Designing a minibinder against a Ferrimonas DUF2787 family protein

The target is a DUF2787 family protein from unclassified Ferrimonas, possibly a single domain of it.

Target sequence: MTQIAHIDTTGLPFRLKLSLLRQLEFHLAEVLRTWPSSTSLTLNYRDPSYSSATGGYHPVEIRLERYGAKGSWRLCYITDFAYFGDGPHVELAKELDFDFTSGVGYQAYAGEHPIRRCLQLFRLWEANFLHYLSNGVYQMQSSIDCPHQN

Starting binder sequence: MTLKEILAEAKKGYENIDADRLMELREELAKMAEKEEELDSLERIDDTVTYLFFMLLTMPGKIPEEHKKKAFEVVKKVEKLRKEAEKKTGRKSR

Structure prediction before any mutation:
Amino acid sequence: MTQIAHIDTTGLPFRLKLSLLRQLEFHLAEVLRTWPSSTSLTLNYRDPSYSSATGGYHPVEIRLERYGAKGSWRLCYITDFAYFGDGPHVELAKELDFDFTSGVGYQAYAGEHPIRRCLQLFRLWEANFLHYLSNGVYQMQSSIDCPHQN
Amino acid sequence: MTLKEILAEAKKGYENIDADRLMELREELAKMAEKEEELDSLERIDDTVTYLFFMLLTMPGKIPEEHKKKAFEVVKKVEKLRKEAEKKTGRKSR
């Protein structure tokens, strides 16, 4: 039985572009075909060629949770990652975070801010993500539960 | 160069602006902020310098971490100027 996936955006501080919402609902529906009883999941988008040496498209993680036992899904957070450091000390770490559940936005170096101050950053991220997604730069992977966020 | 022109150039996106150009625009914003006394103008400069910093963070190419650090120093400098102007008016930042 194919599930219809619907993300309820009521109460979000930012209005999502329709194309973003449709892409997320499409990927959510694909995951639910495998795990139809899931109430929480994470979508991971990765450019397999991204490296600290050459750059590339930053990995993105998006968390979705079902609103109530029989409700629509909610967008919990969007996280963007980047490589930091040089040589042997290079690591992949959180660069941007839009935590809709807590109402906090995060940027590397700048730290945390009320998410409402992050509208311009979100619009920039959203436009980039949609452009890159349409160009096929990502491989998408999903997980039902990840108690350790990379 | 005006704030409107800087923002318009930046909003053309990464196909039309690279990291070096962003760093140049960052310096222009810093100069503008040093001369600015009005809170509303400082708020717009603060928003713009923050936007350029976000562009630098989200660029797909290889970006030297030193560029990101220097850009953030400007963000902090402009924020300090804005907050000082807020105290003079008794108004909180948005």

All structures and effects on binding here are computational predictions, not measurements.

1. Each step mutates the template, the best binder so far, which at first is the starting design. We change Lys68 to Ile and Arg94 to Met. Lys68, in helix 4, forms a salt bridge with target Glu95 and lies against target Tyr109, while Arg94 only grazes target Arg117. After these mutations, the binder is predicted to hold the target far more loosely than the template does. It has no reliable modelled placement. Isoleucine cannot make a salt bridge, a plausible cause, although the two mutations are not separated.

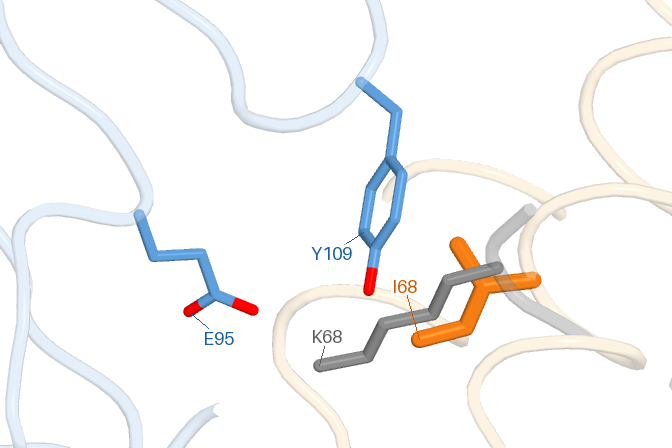
Lys68 to Ile near target Glu95 and Tyr109, with the old side chain gray, the new one orange and target residues blue. Throughout, dashed lines are the polar contacts of just the one model drawn; the text counts only contacts that most of the models share.

2. In helix 3, we change Tyr51 to Phe and Phe53 to Tyr. The old rings rest on target Gln120 and Tyr109, respectively. Introduced into the binder, the pair severely compromises predicted affinity. The variant's position on the target is uncertain, and the contacts do not explain why removing one hydroxyl and adding another costs so much.

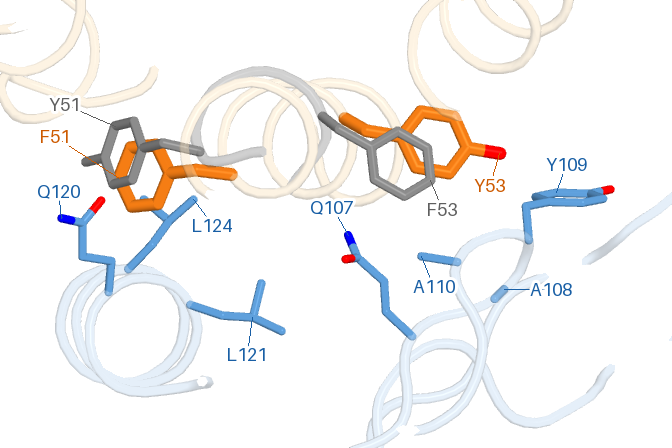
Tyr51 to Phe and Phe53 to Tyr, with target residues including Tyr109, Gln120 and Leu124.

3. Leu57 to Arg replaces a helix 3 side chain that sits against target Glu95 and Tyr109. Built from the template, this variant is predicted to be much the weaker binder. No convincing complex emerges. A nearby glutamate might seem to invite arginine, but the site probably suits a compact nonpolar group better than a long, charged one.

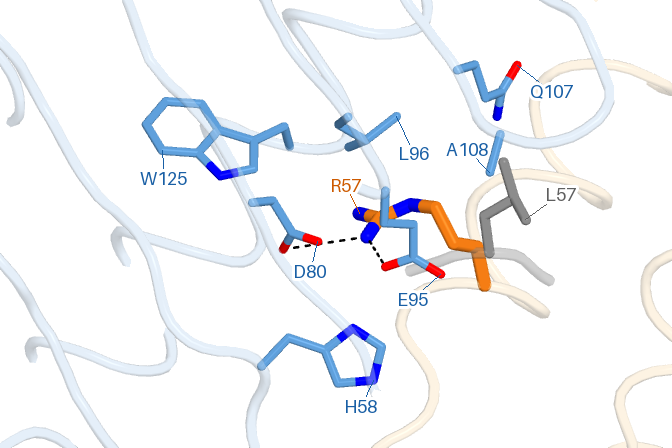
Leu57 to Arg among target residues including Glu95, Leu96 and Gln107.

4. We change Phe53 to Trp and Phe72 to Asp. Both phenylalanines touch target Tyr109, and Phe72, in helix 4, also reaches target Ala110. After these mutations, computed affinity is far lower. The binder finds no dependable fit. Tryptophan may crowd the site and aspartate swaps a nonpolar ring for a charge, so either could be responsible.

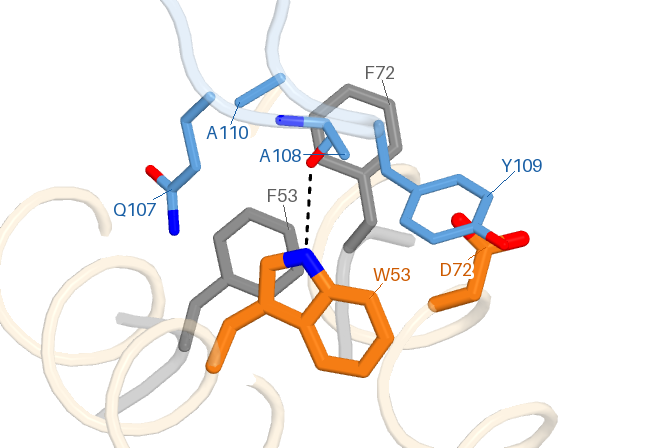
Phe53 to Trp and Phe72 to Asp beside target Gln107, Ala108, Tyr109 and Ala110.

5. We change Phe53 to Ile and Glu65 to His. Phe53 leans on target Tyr109, while Glu65, in helix 4, hydrogen bonds to that tyrosine and to the backbone of target Gly85. The mutant is expected to hold the target much more loosely than the template does. Its placement is unresolved. Isoleucine lacks a flat ring, and histidine may not reproduce the carboxylate's hydrogen bonds; both may matter.

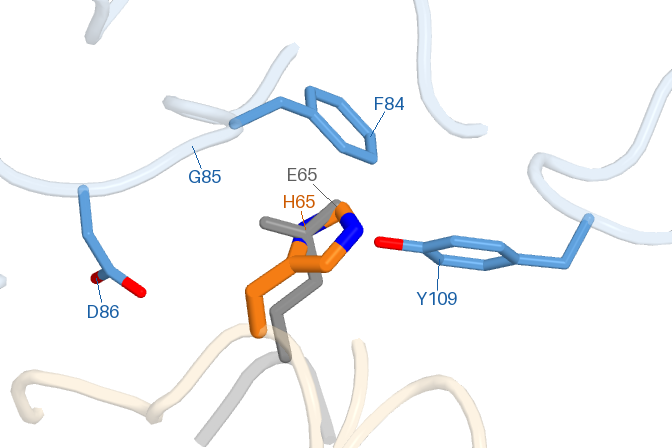
Glu65 to His near target Phe84, Gly85, Asp86 and Tyr109.

6. Phe72 to Lys alters the ring that covers target Tyr109 and Ala110. Introduced into the binder, it sharply reduces predicted affinity. No trustworthy arrangement of the complex is found. Because this mutation stands alone, it shows that position 72 matters, probably because a flexible, charged chain covers this patch poorly.

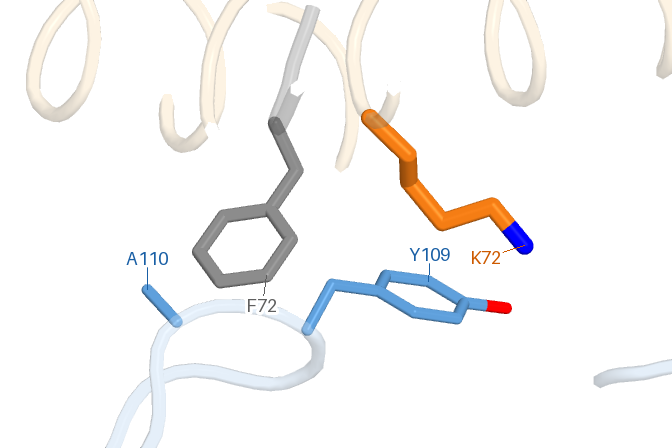
Phe72 to Lys beside target Tyr109 and Ala110.

7. We change Thr58 to Val in helix 3. The threonine makes only glancing contact with target Leu96, Leu121, Leu124, Asn128 and Tyr132. Built from the template, the variant is predicted to be by far the stronger binder. Val58 settles against target Leu124 and Trp125. Valine has nearly the shape of threonine, with a methyl in place of the hydroxyl, so the gain probably comes from removing a polar group from largely nonpolar surroundings. This variant becomes the template.

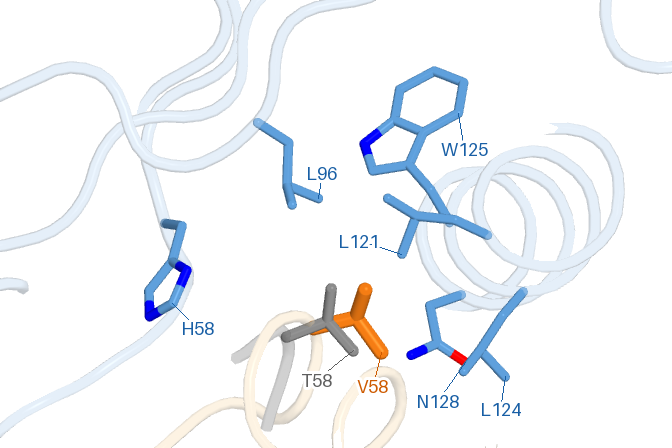
Thr58 to Val among target residues including Leu121, Leu124, Trp125 and Asn128.

8. We combine Phe53 to Leu with Leu57 to Arg. In the current template, Phe53 touches target Tyr109, and Leu57 touches target Glu95 and Leu96. After these mutations, predicted affinity is much lower. The binding geometry cannot be established. Arg57 was damaging alone in step 3 and could account for this, so we learn little about Leu53.

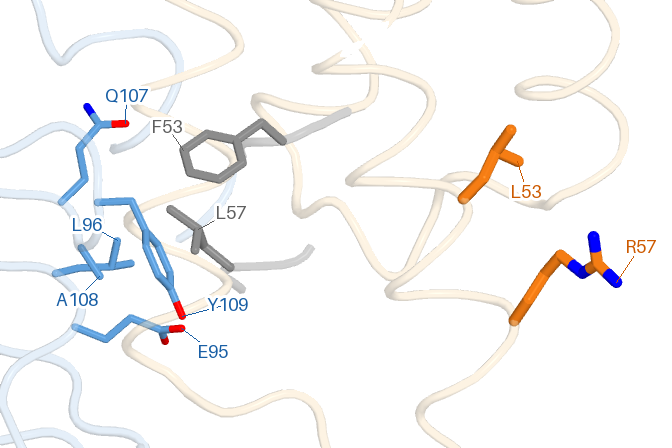
Phe53 to Leu and Leu57 to Arg, overlaid on the template's pose, with target residues including Glu95, Leu96 and Tyr109.

9. Two loop residues change, Glu15 to Tyr and Gly61 to Tyr. Glu15 hydrogen bonds to target His131, and Gly61 makes a backbone-to-backbone hydrogen bond with target Gly56. The mutant is predicted to hold the target more loosely than the template does. Tyr15 rests on His131 without the hydrogen bond, and Tyr61 merely brushes target Gly55. Binder Pro60 takes over the backbone bond to Gly56, while binder Leu57 and Lys68 lose their contact and salt bridge, respectively, with target Glu95. The bulky rings may disturb the binder's seating, though neither can be singled out.

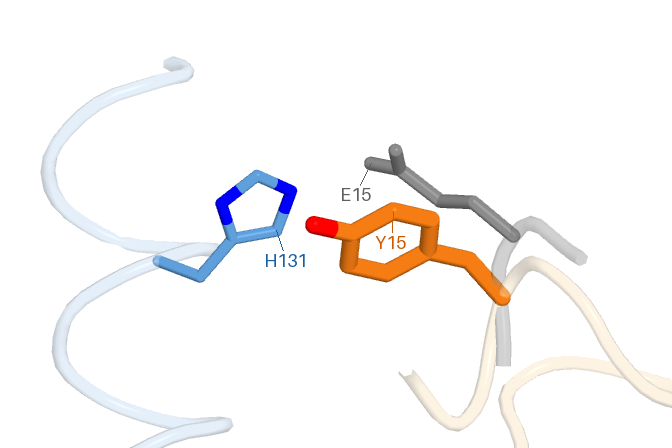
Glu15 to Tyr beside target His131.

10. Lys68 to Arg alters the residue that pairs with target Glu95 and lies along target Tyr109. Introduced into the binder, it leaves predicted affinity essentially conserved. Arg68 gives up the salt bridge but keeps the Tyr109 contact, touches target Phe84 and hydrogen bonds to the backbone of target Tyr83. Elsewhere, binder Tyr51, Val58 and Lys62 gain contacts, and binder Tyr14 leaves target Tyr132. The new interactions apparently offset the losses, so the salt bridge is replaceable. The template is unchanged.

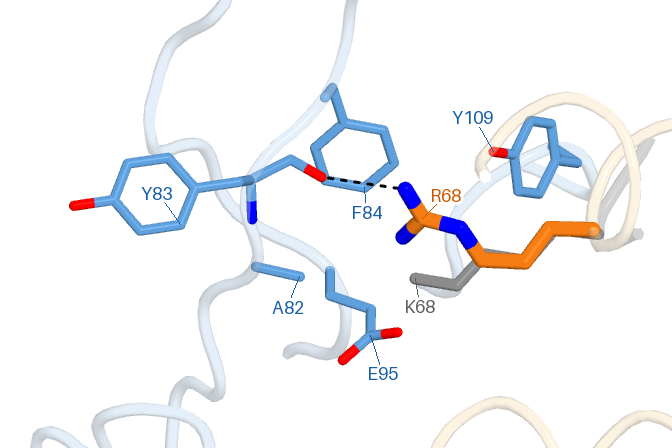
Lys68 to Arg with target Ala82, Tyr83, Phe84, Glu95 and Tyr109.

11. We change Glu15 to His and Phe53 to Asn. Glu15 hydrogen bonds to target His131, and Phe53 meets target Tyr109. Built from the template, this variant is expected to be a far weaker binder. It cannot be placed with confidence. Small, polar asparagine is probably a poor substitute for the ring, but a lost hydrogen bond at position 15 could contribute.

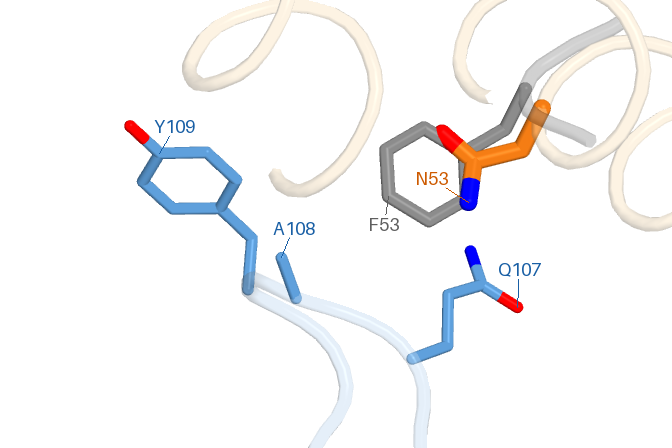
Phe53 to Asn near target Gln107, Ala108 and Tyr109.

12. We change Phe54 to Leu and Leu57 to Phe. Phe54, in helix 3, touches target Gln107, Gln120 and Leu121, while Leu57 touches target Glu95 and Leu96. After this exchange, computed affinity is far lower. No well-defined complex results. Overall composition is unchanged, which suggests that shape matters at one or both sites; a rigid ring may be too bulky at position 57.

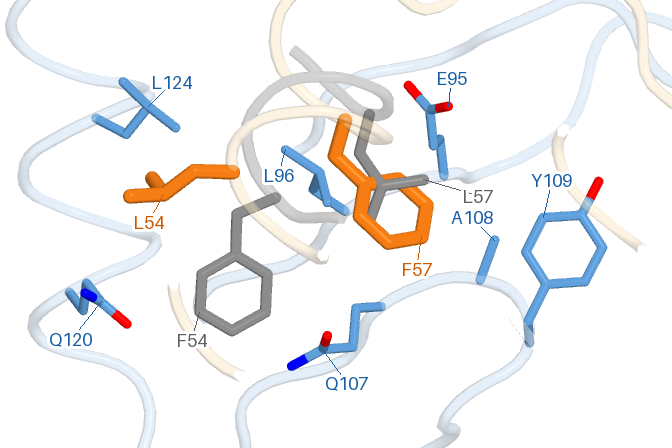
Phe54 to Leu and Leu57 to Phe, overlaid on the template's pose, with target residues including Glu95, Leu96, Gln107 and Gln120.

13. We change Phe53 to Ile and Phe72 to Met. Both rings contact target Tyr109, and Phe72 also covers target Ala110. The mutant is predicted to hold the target far more loosely than the template does. Its orientation on the target is unclear. Both replacements are hydrophobic, so nonpolar character alone seems insufficient, and at least one of these positions probably needs an aromatic face.

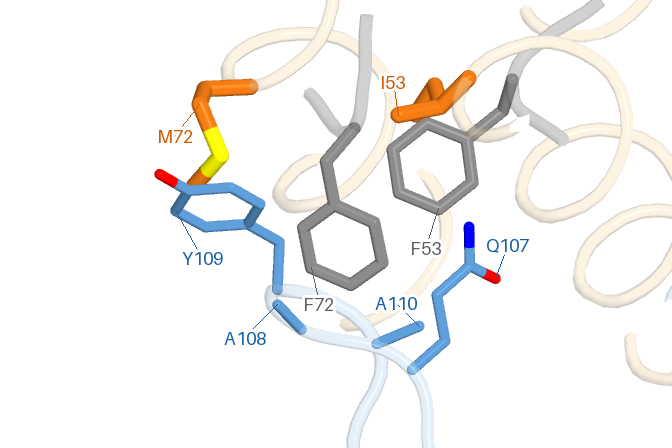
Phe53 to Ile and Phe72 to Met beside target Gln107, Ala108, Tyr109 and Ala110.

14. We change Tyr14 to Asn and Phe72 to Tyr. Tyr14, in a loop, lies against target His131 and Tyr132, and Phe72 against target Tyr109 and Ala110. Introduced into the binder, the pair improves predicted affinity. Tyr72 keeps both contacts, whereas Asn14 only skims target Asn128 and Tyr132. Binder Tyr51 now reaches target Leu124, and the backbone of binder Val58 hydrogen bonds to Asn128. A smaller residue at 14 may let helix 3 sit closer while position 72 retains its ring, but the credit cannot be divided. Both mutations enter the template.

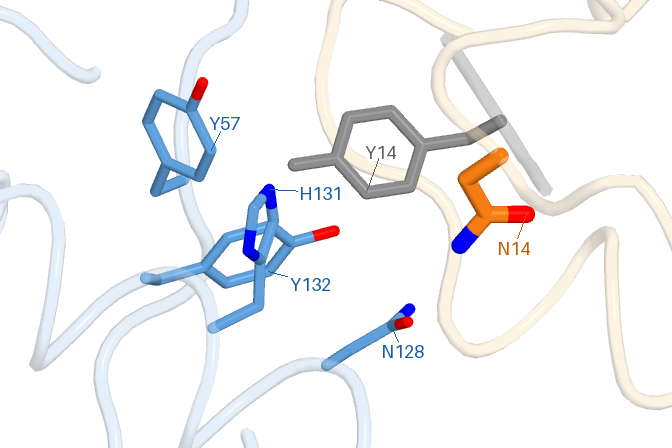
Tyr14 to Asn with target Tyr57, Asn128, His131 and Tyr132.

15. In helix 3, we change Asp47 to Glu and Phe54 to Gln. Asp47 has no lasting contact with the target, while Phe54 sits among target Gln107, Gln120 and Leu121. Built from the template, the variant is predicted to be neither appreciably stronger nor weaker. Glu47 also makes no steady contact. Gln54 hydrogen bonds to Gln120 and still touches Leu121, so a polar interaction may compensate for the missing ring. The template stays as it is.

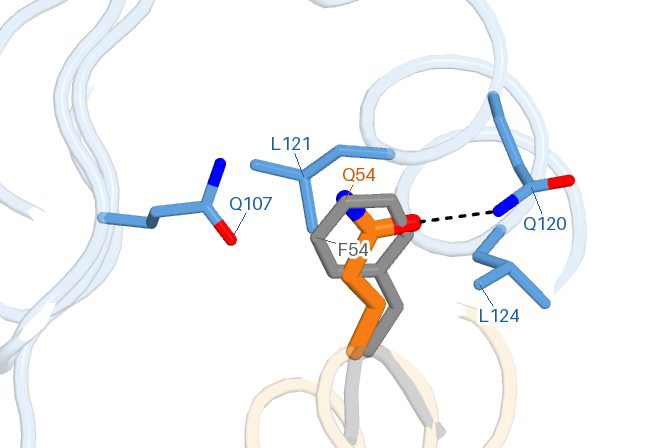
Phe54 to Gln with target Gln107, Gln120, Leu121 and Leu124.

16. We pair Arg26 to Leu with Phe54 to Gln. Arg26, in helix 2, makes no steady target contact, and Phe54 again lies against target Gln107, Gln120 and Leu121. After these mutations, predicted affinity is higher. Gln54 now hydrogen bonds to both glutamines while touching Leu121, as suits an amide that can donate and accept. Binder Leu57 gains contact with target Tyr109, and binder Lys62 with target Thr54. Leu26 does not engage the target, so the contacts leave its role unexplained, and step 15 warns against crediting Gln54 alone. Both mutations are carried forward.

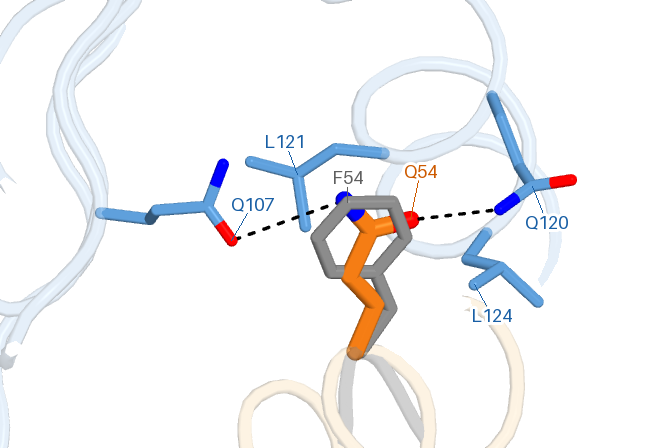
Phe54 to Gln among target Gln107, Gln120, Leu121 and Leu124.

17. We change Val58 to Trp and Glu65 to Asn. Val58 touches target Leu124 and Trp125, and its backbone bonds to target Asn128. Glu65 rests on target Phe84 and hydrogen bonds to target Tyr109 and the Gly85 backbone. The mutant is predicted to hold the target much more loosely than the template does. Trp58 spreads across target His58, Asp80, Leu96, Leu124, Trp125 and Asn128, with hydrogen bonds to Asp80 and Glu95, but the binder shifts. Asn65 has no steady contact, binder Leu57 leaves target Glu95 and Leu96, and binder Gln54 loses its bond to target Gln120. New contacts from binder Thr50 and Gln54 evidently do not compensate. Tryptophan is probably too large and asparagine may be too short: a residue can gain contacts while the whole interface suffers.

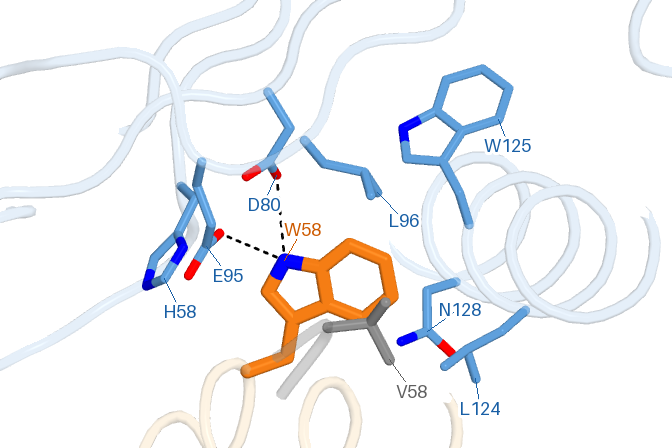
Val58 to Trp among target residues including His58, Asp80, Glu95, Leu124 and Trp125.

18. We change Leu57 to Met and Lys68 to Met. Leu57 touches target Glu95, Leu96 and Tyr109, while Lys68 forms its salt bridge with Glu95 and lies along Tyr109. Introduced into the binder, the pair compromises predicted affinity. Met57 keeps the leucine's contacts and adds target Gln107 and Ala108, but Met68 retains only Tyr109. Binder Gln54 loses its bond to Gln107, and binder Lys69 leaves Tyr109. Unlike arginine in step 10, methionine offers no polar replacement for the salt bridge, which may explain the drop, though Met57 could also unsettle its neighbors.

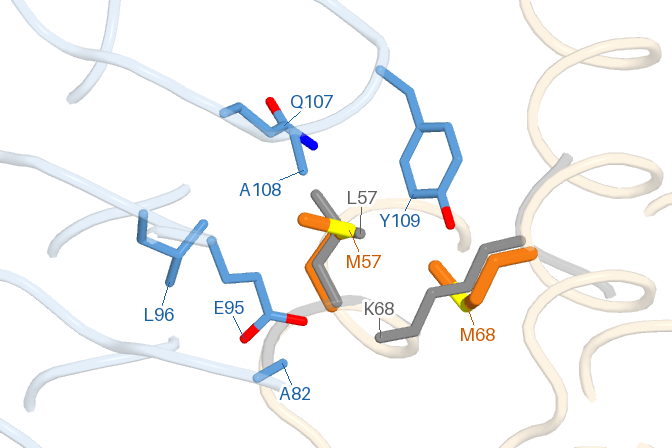
Leu57 to Met and Lys68 to Met with target residues including Glu95, Leu96, Gln107 and Tyr109.

The best design is the template from step 16, carrying Tyr14 to Asn, Arg26 to Leu, Phe54 to Gln, Thr58 to Val and Phe72 to Tyr. It is predicted to bind far better than the starting design, and its interface is modelled with confidence.

Final binder sequence: MTLKEILAEAKKGNENIDADRLMELLEELAKMAEKEEELDSLERIDDTVTYLFQMLLVMPGKIPEEHKKKAYEVVKKVEKLRKEAEKKTGRKSR

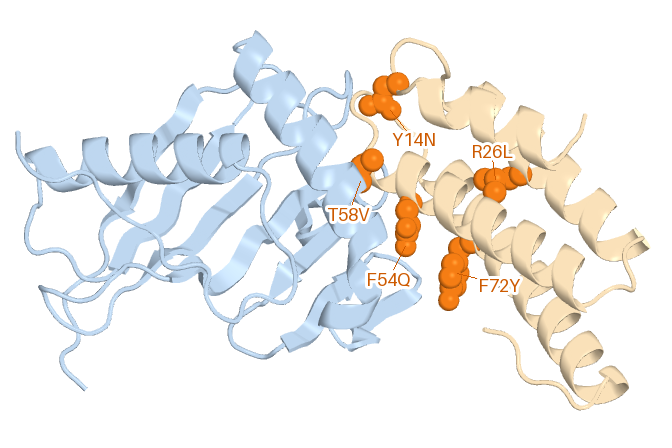
The final complex, with the target pale blue, the binder pale orange and side chains that differ from the start as orange spheres.

The predictions favor a binder whose helices 3 and 4 carry the interface. The clearest preference is for small, nonpolar valine at binder position 58, against target Leu124 and Trp125. Leucine suits position 57, beside target Glu95 and Leu96, while binder Tyr51 and Met55 also cover target Leu124. Position 54 accepts glutamine, which can bridge target Gln107 and Gln120.

Around target Tyr109, the predictions favor Phe at binder position 53 and Phe or Tyr at 72, although position 53 was never changed alone. They also favor keeping binder Glu65 for its hydrogen bonds, and Lys or Arg at 68. In the binder's loops, Asn14 and Glu15 hydrogen bond to target Tyr132 and His131, respectively, and Gly61 pairs with the backbone of target Gly56.

The choices most clearly disfavored are arginine at binder position 57 and lysine at 72. On the weaker evidence of paired mutations, the predictions also argue against replacing Phe53 or Glu65, placing bulky rings at 57, 58 or 61, and making position 68 nonpolar.